The target is a transcriptional regulator of the ArsR family from Negativicutes.

Target sequence: MKDLAQIFKALGDETRLEIVKMLRGRQLCVCEIMDAFKLSQPAISHHLKILRQAGVIDDAKEGKWVFYSLNPEAFRLIEAFLTQIRRLDEGEARRRPCSPYQIQQEEEEE

Starting antibody Fv, with the heavy chain (HC) and light chain (LC) each numbered sequentially: VH: QVQLVQSGAEVKKPGASVKVSCKASGYTFIFYRIHWVRQAPGQGLEWMGYIKPGRGKTKYNEKFRGKATMTSDTSASTAYMELSSLRSDDTAVYYCARTGFGTLVLAYWGQGTTVTVSS VL: DIVMTQSPSTLSASVGDRVTITCKASQDVLKYLAWYQQKPGKAPKLLISDAKTLQSGVPSRFSGSGSGTEFTLTISSLQPDDFATYFCQQYLSNPLTFGQGTKLEIK

Folding the sequences together gives this model.
């Protein structure tokens, strides 16, 4: 649950959402990501650090180049959570009005 | 073409340790996690964990915490799994495996390494 | 841990038969289910991912169905090459877990 909260915090930014979209099906270096934005390299690197530390993206170093890709584990956690929440709408309907002092009501067996 | 080639069969005594290797080729080694899966004789498959080469980040099935240690050598494109304090019930075939790109399924498998622990 | 239970444990069938293997998860695993084939002395081979997606190079007689807690692998017309053990595996949560296997014997 803490991991999921950190993932959502990292995704709660317009620039980082666009970076995630760019990485779909790809492995990109900082320069390729920068070409899509009007931001400095330190600003883009800051966003990448946030995404990496939250586990949304992986980095991989090959020689002097660092490549970024999506981490499927993060998106599996998001999908599982959202699916679980949707199913709470399919829960049992209330049979009685809310009453804070009716906690002693035991089941009646037939 | 993606290949995972594992080290040869090992016969060990109880109490010893063993280090199984998994040499990767046909892809960029540090871009993918290497998973380890064991199969005891006549039994099913058990996931042991993975390592992400480079930074060396690992995730273990708790059943194997303290038994297995996963490492990698990025310059050799090789992942390792060491089993410590071997017992007869550690006798199994040990596989390394890699996911497909952008997926969580184990698409590529090594040929397996048989580890036999007997007195 | 999510327990994966396959049935039957052993299945005998003839060439040309339609066979069905069932996999039951102890919890909802959504679509995060794979099927593997393993022949004696060989590593497992991925057949199906995401419950229903046939892997490249896998014959079209193989198909997967189901979602949530109950999944099925079907071979529409059994061939001699299909003699093997089949495993389901969930990958919704760690630890990743496999079914105990179904050994398919061809008569």

All structures and effects described here come from computational prediction, and none has been confirmed by experiment.

HC Y50I leaves predicted binding essentially unchanged. In the starting design, HC Tyr50 in CDR-H2 lies against target Glu73 and hydrogen-bonds to it. Isoleucine has no hydroxyl and only grazes the glutamate, so the hydrogen bond appears to add little. The starting sequence remains the working design.

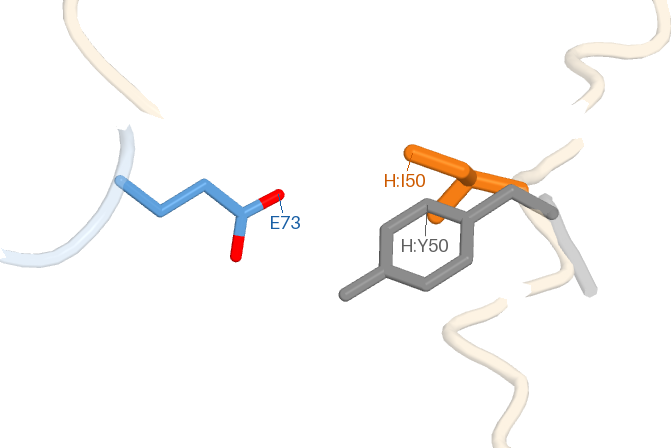
HC Y50I beside target Glu73, with the old side chain in gray, the new one in orange and the target residue in blue. Dashes in these pictures mark polar contacts in a single prediction; a bond that most other predictions lack is treated as absent in the text.

With HC K52F, predicted binding is stronger. The CDR-H2 lysine donates a hydrogen bond to the backbone of target Asp59, whereas phenylalanine rests against Asp58 on the same strand. Elsewhere, LC Lys31 gains a salt bridge to target Glu79, and HC Phe101 loses contact with target Gln27. A flat ring may cover this strand better than a flexible, strongly hydrated lysine. The mutation joins the working design.

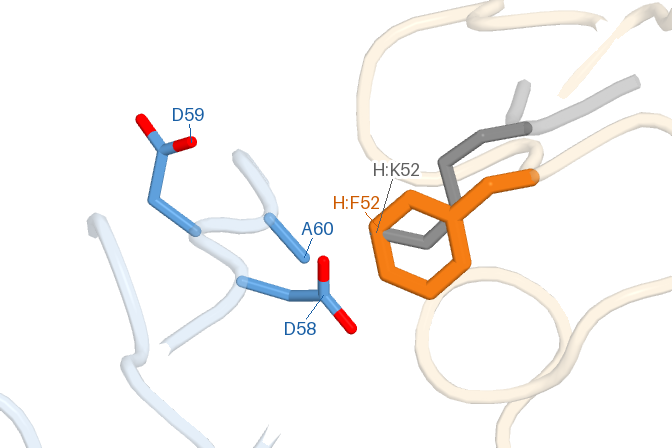
HC K52F with target Asp58, Asp59 and Ala60.

HC I30V/K57D makes no appreciable difference to predicted binding. HC Ile30 in CDR-H1 touches target Ala60 and Glu62, and the shorter valine keeps only Ala60. Neither lysine nor aspartate at HC position 57 makes a lasting contact. HC Arg55 moves off target Asp59 and gains a salt bridge to Asp58, while HC Phe101 picks up target Arg26 and Gln27. These gains and losses may cancel, and neither mutation is kept.

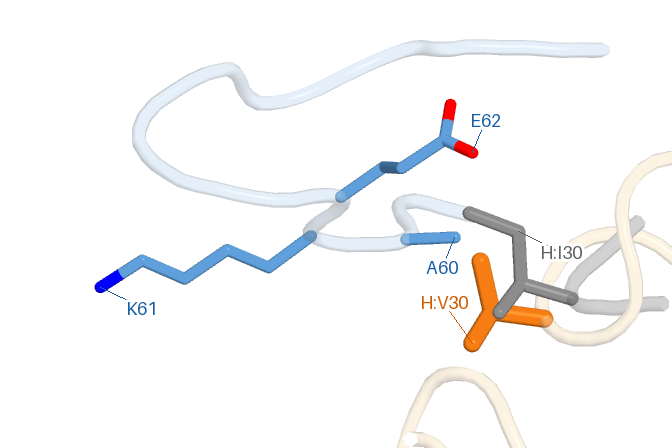
HC I30V next to target Ala60, Lys61 and Glu62.

Predicted binding is much weaker for HC R33Y/F52H. In the working design, HC Arg33 in CDR-H1 forms a salt bridge with target Asp58 and a hydrogen bond with Asn71, while HC Phe52 leans on the same aspartate. The mutant cannot be placed reliably on the target, so its contacts are unknown. Removing the positive partner of target Asp58 is a plausible cause, but the two mutations cannot be separated. Both are dropped.

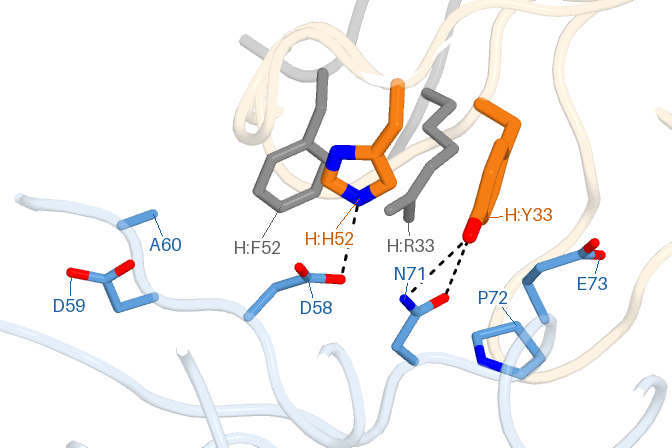
HC R33Y/F52H with target Asp58 to Ala60 and Asn71 to Glu73.

HC R55N together with LC S93V/N94T gives stronger predicted binding. HC Arg55 in CDR-H2 forms a salt bridge with target Asp59, and the shorter asparagine instead hydrogen-bonds to both its side chain and its backbone. In CDR-L3, LC Ser93 and Asn94 only skim the target, and their replacements make no persistent contact. HC Phe52 now also reaches target Ala60, and HC Lys59 pairs with target Glu73. A closer fit of CDR-H2 may explain the gain, although no mutation is tested alone. All three are carried forward.

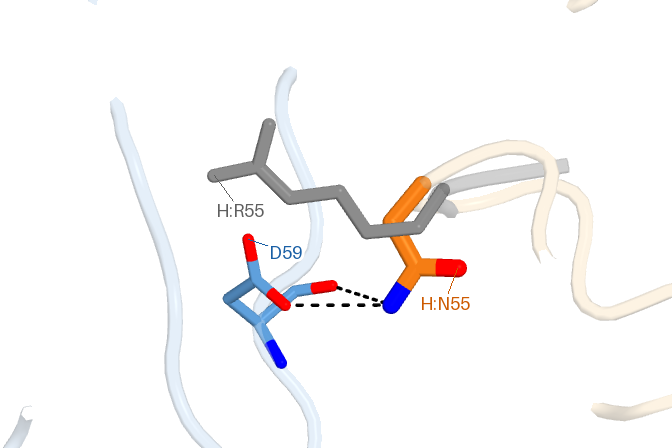
HC R55N beside target Asp59.

HC N55D/G102P makes predicted binding much weaker. Aspartate resembles HC Asn55 in shape, but its side chain cannot donate hydrogen bonds and puts a negative charge beside target Asp59. In CDR-H3, HC Gly102 brushes target Pro72, while the proline replacing it has no steady partner, and HC Phe101 loses target Gly25. Charge repulsion and a stiffened loop could both contribute. The working design stays as it is.

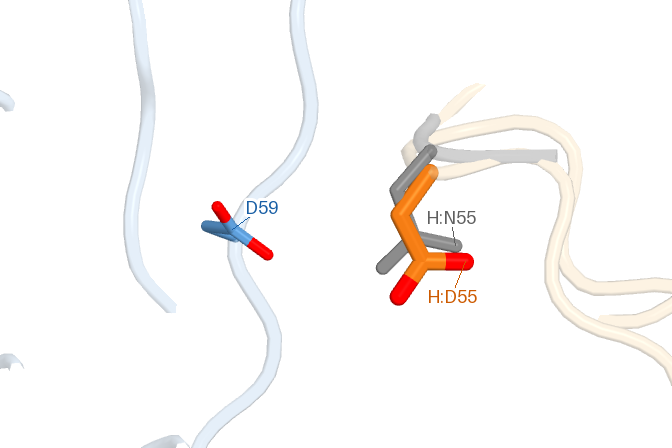
HC N55D beside target Asp59.

The reversion HC F52K weakens predicted binding. HC Phe52 covers target Asp58 and Ala60. Lysine still touches Asp58 and even forms a salt bridge with it, but gives up Ala60. This single mutation suggests that broad contact from the ring is worth more here than an added charge pair, perhaps because HC Arg33 already supplies one. Phenylalanine stays.

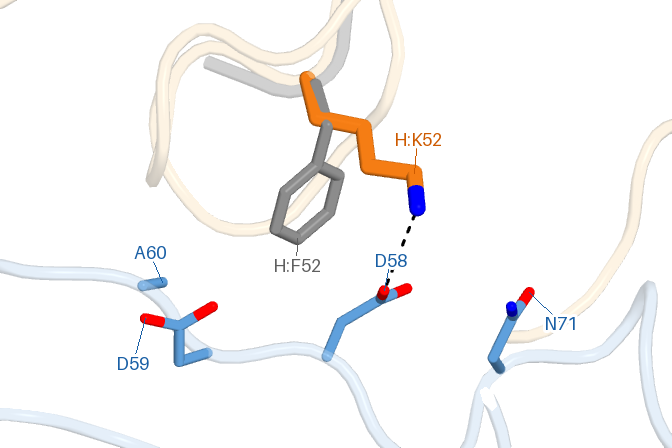
HC F52K with target Asp58, Asp59, Ala60 and Asn71.

For HC F31I with LC K31I, predicted binding is weaker. HC Phe31 in CDR-H1 sits among target Gln27, Ala60 and Phe67, and the smaller isoleucine reaches only Gln27. In CDR-L1, isoleucine removes the salt bridge from LC Lys31 to target Glu79 and offers nothing in return. Either loss could account for the result, and the mutant is set aside.

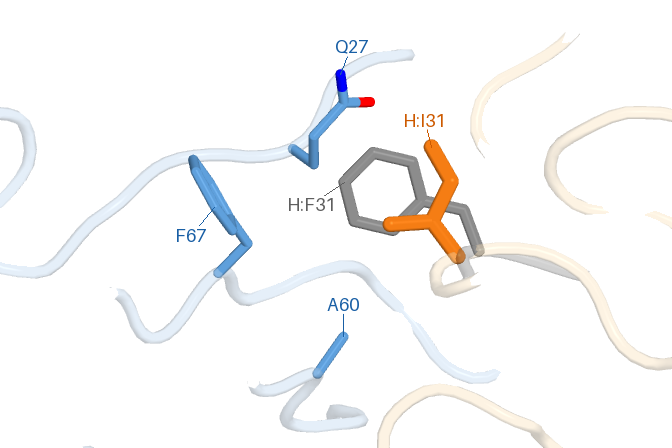
HC F31I among target Gln27, Ala60 and Phe67.

HC I30V/F31K is predicted to bind more weakly than the working design. HC Val30 keeps target Glu62 but not Ala60. HC Lys31 lies along target Gln27 and Phe67 and adds a hydrogen bond to Gln27, yet it also misses Ala60, which both original residues touch. Since HC I30V is tolerated in an earlier mutant, loss of the aromatic ring is the likelier cause, though it is not isolated. Neither mutation is retained.

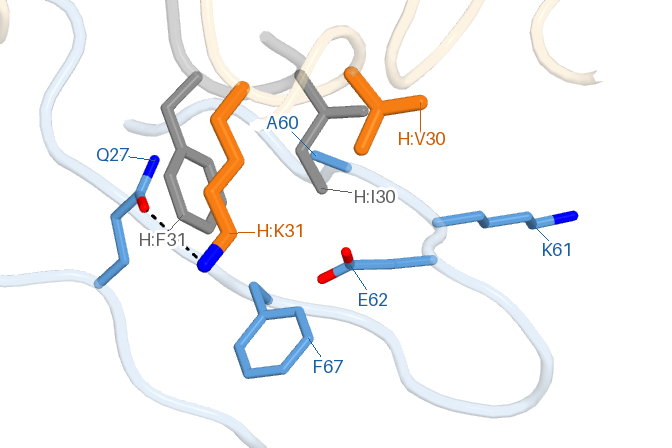
HC I30V/F31K with target Gln27, Ala60, Glu62 and Phe67.

Combining HC I30Y with LC L92D leads to much weaker predicted binding. HC Ile30 fits against target Ala60 and Glu62, and LC Leu92 in CDR-L3 lightly touches target Arg76 and Ala80. No dependable arrangement emerges for the mutant, so contacts cannot explain the drop. Tyrosine may be too bulky for its site, or aspartate may be costly to shield from water. Both are discarded.

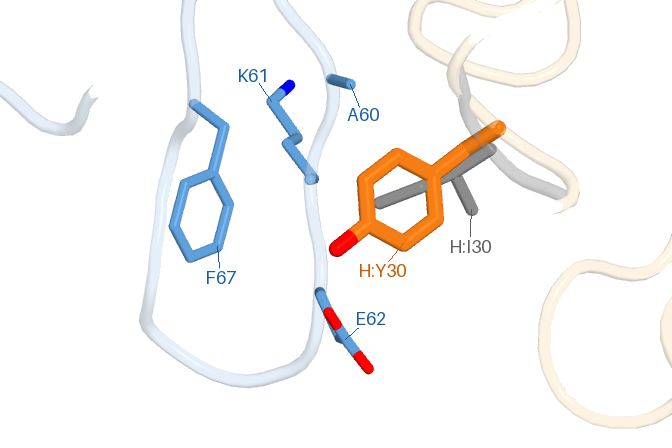
HC I30Y laid onto the working design's pose, with target Ala60, Lys61, Glu62 and Phe67.

HC T103S with LC Y91H strengthens predicted binding. Neither site does much directly. HC Thr103 in CDR-H3 grazes target Pro72, and serine grazes both Pro72 and Arg76, while LC His91 loses the tyrosine's faint contact with target Arg76. The gains appear nearby: the backbones of HC Gly102 and LC Thr94 hydrogen-bond to target Arg76 and Glu73 respectively, and LC Val93 meets target Leu77. HC Tyr50 meanwhile lets go of target Glu73. The smaller side chains may allow both CDR3 loops to settle against this helix, and the pair enters the working design.

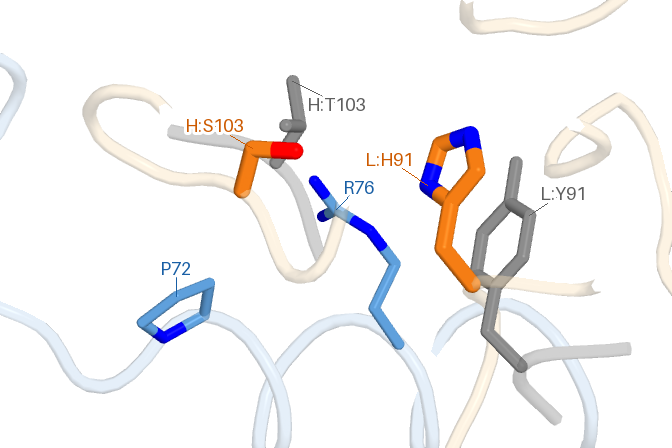
HC T103S and LC Y91H near target Pro72 and Arg76.

With HC F52H/G54H, predicted binding becomes much weaker. HC His52 only skims target Asp58 and Asp59, in place of the phenylalanine's contact with Asp58 and Ala60. HC Gly54 makes a backbone-to-backbone hydrogen bond with target Lys61, which histidine trades for contact with Asp59 and Ala60. HC Asn55 also loses its whole hold on target Asp59. CDR-H2 seems to be dislodged from the strand, and new contacts from HC Phe101 to target Arg26 and Gln27 do not compensate. The mutant is not kept.

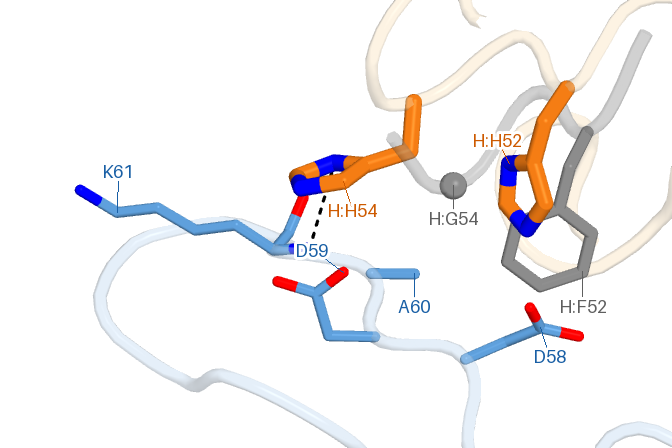
HC F52H/G54H along target Asp58 to Lys61.

Predicted binding holds about level with HC I30T/K57D. HC Thr30 hydrogen-bonds to target Glu62, replacing the isoleucine's contacts with Ala60 and Glu62. HC Asp57 turns an unfavorable approach between lysine and target Arg52 into a salt bridge, but itself lies near the negative target Asp58, so one repulsion may simply replace another. HC Thr28 and Phe31 also reach target Glu62, and HC Phe101 reaches target Arg26, without net benefit. The working design is unchanged.

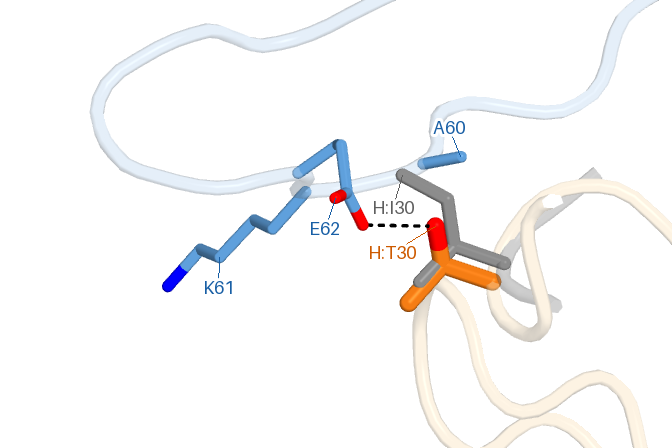
HC I30T next to target Ala60, Lys61 and Glu62.

HC G54I/F101N has much weaker predicted binding. It replaces the glycine whose backbone bonds to target Lys61 and the CDR-H3 ring that rests on target Gly25. The mutant's position on the target is too uncertain for new contacts to be read. A branched side chain may distort the CDR-H2 turn, and asparagine offers less surface than phenylalanine, but their shares of the effect are unknown. Neither is adopted.

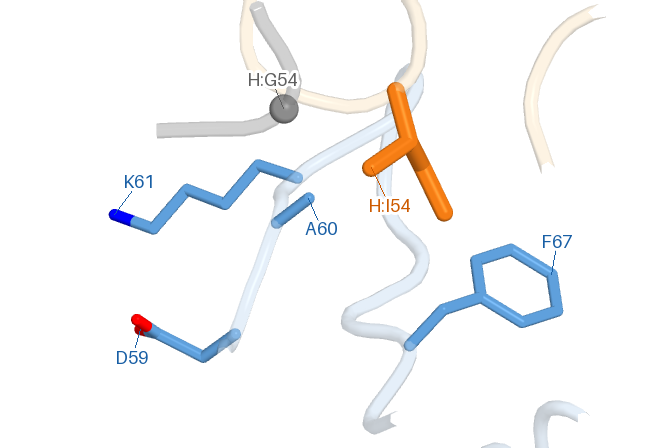
HC G54I with target Asp59, Ala60, Lys61 and Phe67.

For HC F52L/G54K/N55S, predicted binding is much weaker. HC Leu52 keeps target Asp58 but loses Ala60. HC Lys54 touches target Lys61 without the glycine's backbone hydrogen bond, and HC Ser55 hardly reaches target Asp59, where asparagine hydrogen-bonds. HC Lys57 moves clear of target Arg52, and HC Phe101 and LC Val93 gain contacts, but the losses along the strand apparently outweigh this. The working design keeps its CDR-H2.

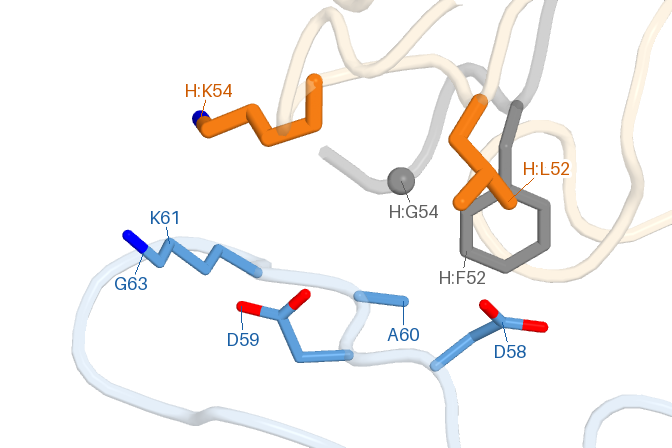
HC F52L/G54K with target Asp58 to Lys61 and Gly63.

HC I30V/F52K with LC V93P yields weaker predicted binding. HC Val30 retains target Glu62 and HC Lys52 forms a salt bridge with target Asp58, but both positions lose Ala60. LC Pro93 only brushes target Glu73 and Leu77, whereas valine sits against the leucine. The hydrogen bond from HC Gly102 to target Arg76 also disappears, although HC Asn55 gains one to target Asp58. The result agrees with that of HC F52K alone, and the proline may add to the cost. None of these mutations is kept.

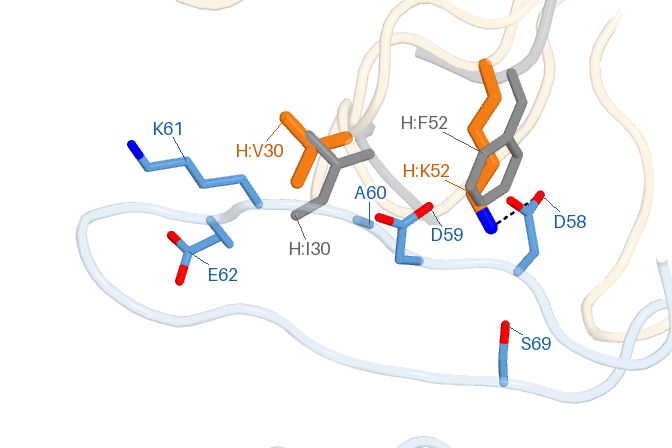
HC I30V/F52K with target Asp58 to Glu62 and Ser69.

The best design overall carries HC K52F/R55N/T103S and LC Y91H/S93V/N94T. Its predicted binding is much stronger than that of the starting Fv, and its interface is modelled with confidence.

Final sequence: VH: QVQLVQSGAEVKKPGASVKVSCKASGYTFIFYRIHWVRQAPGQGLEWMGYIFPGNGKTKYNEKFRGKATMTSDTSASTAYMELSSLRSDDTAVYYCARTGFGSLVLAYWGQGTTVTVSS VL: DIVMTQSPSTLSASVGDRVTITCKASQDVLKYLAWYQQKPGKAPKLLISDAKTLQSGVPSRFSGSGSGTEFTLTISSLQPDDFATYFCQQHLVTPLTFGQGTKLEIK

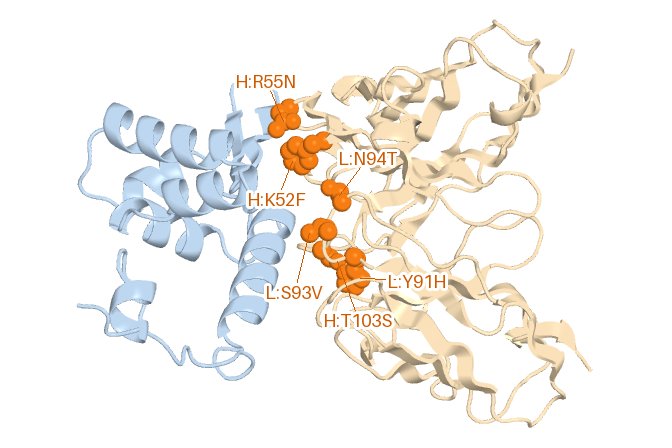
The final complex, with the target in pale blue, the binder in pale orange and side chains that differ from the start as orange spheres.

The predictions favor a binder that fits closely along the target strand from Asp58 to Glu62. They prefer phenylalanine at HC position 52 to cover target Asp58 and Ala60, and this is the best-supported choice because it is tested alone in both directions. Combined mutants point to glycine at HC 54 for the backbone bond to target Lys61, a neutral amide at HC 55 for target Asp59, and arginine at HC 33 for target Asp58. They also suggest an aromatic ring at HC 31 to span target Gln27, Ala60 and Phe67. HC 30 appears to accept isoleucine, valine or threonine.

On the target helix running from Pro72 to Thr83, the favored design combines HC Ser103 and LC His91, both smaller than the starting residues, with backbone hydrogen bonds from HC Gly102 and LC Thr94. LC Leu30, Leu92 and Val93 supply nonpolar contact, and LC Tyr32 hydrogen-bonds to target Glu79. Salt bridges link HC Lys59 to target Glu73 and LC Asp28 to target Arg87, though neither is tested by mutation.

The predictions disfavor trading the ring at HC 52 for lysine, even when a salt bridge results. With less certainty, since these changes occur only in combination, they argue against a bulky side chain at HC 30 or 54, a negative charge at HC 55 or LC 92, loss of HC Phe101, and proline at HC 102 or LC 93. Overall, they favor keeping target Ala60 covered and the CDR-H2 hydrogen bonds intact over adding further charge pairs.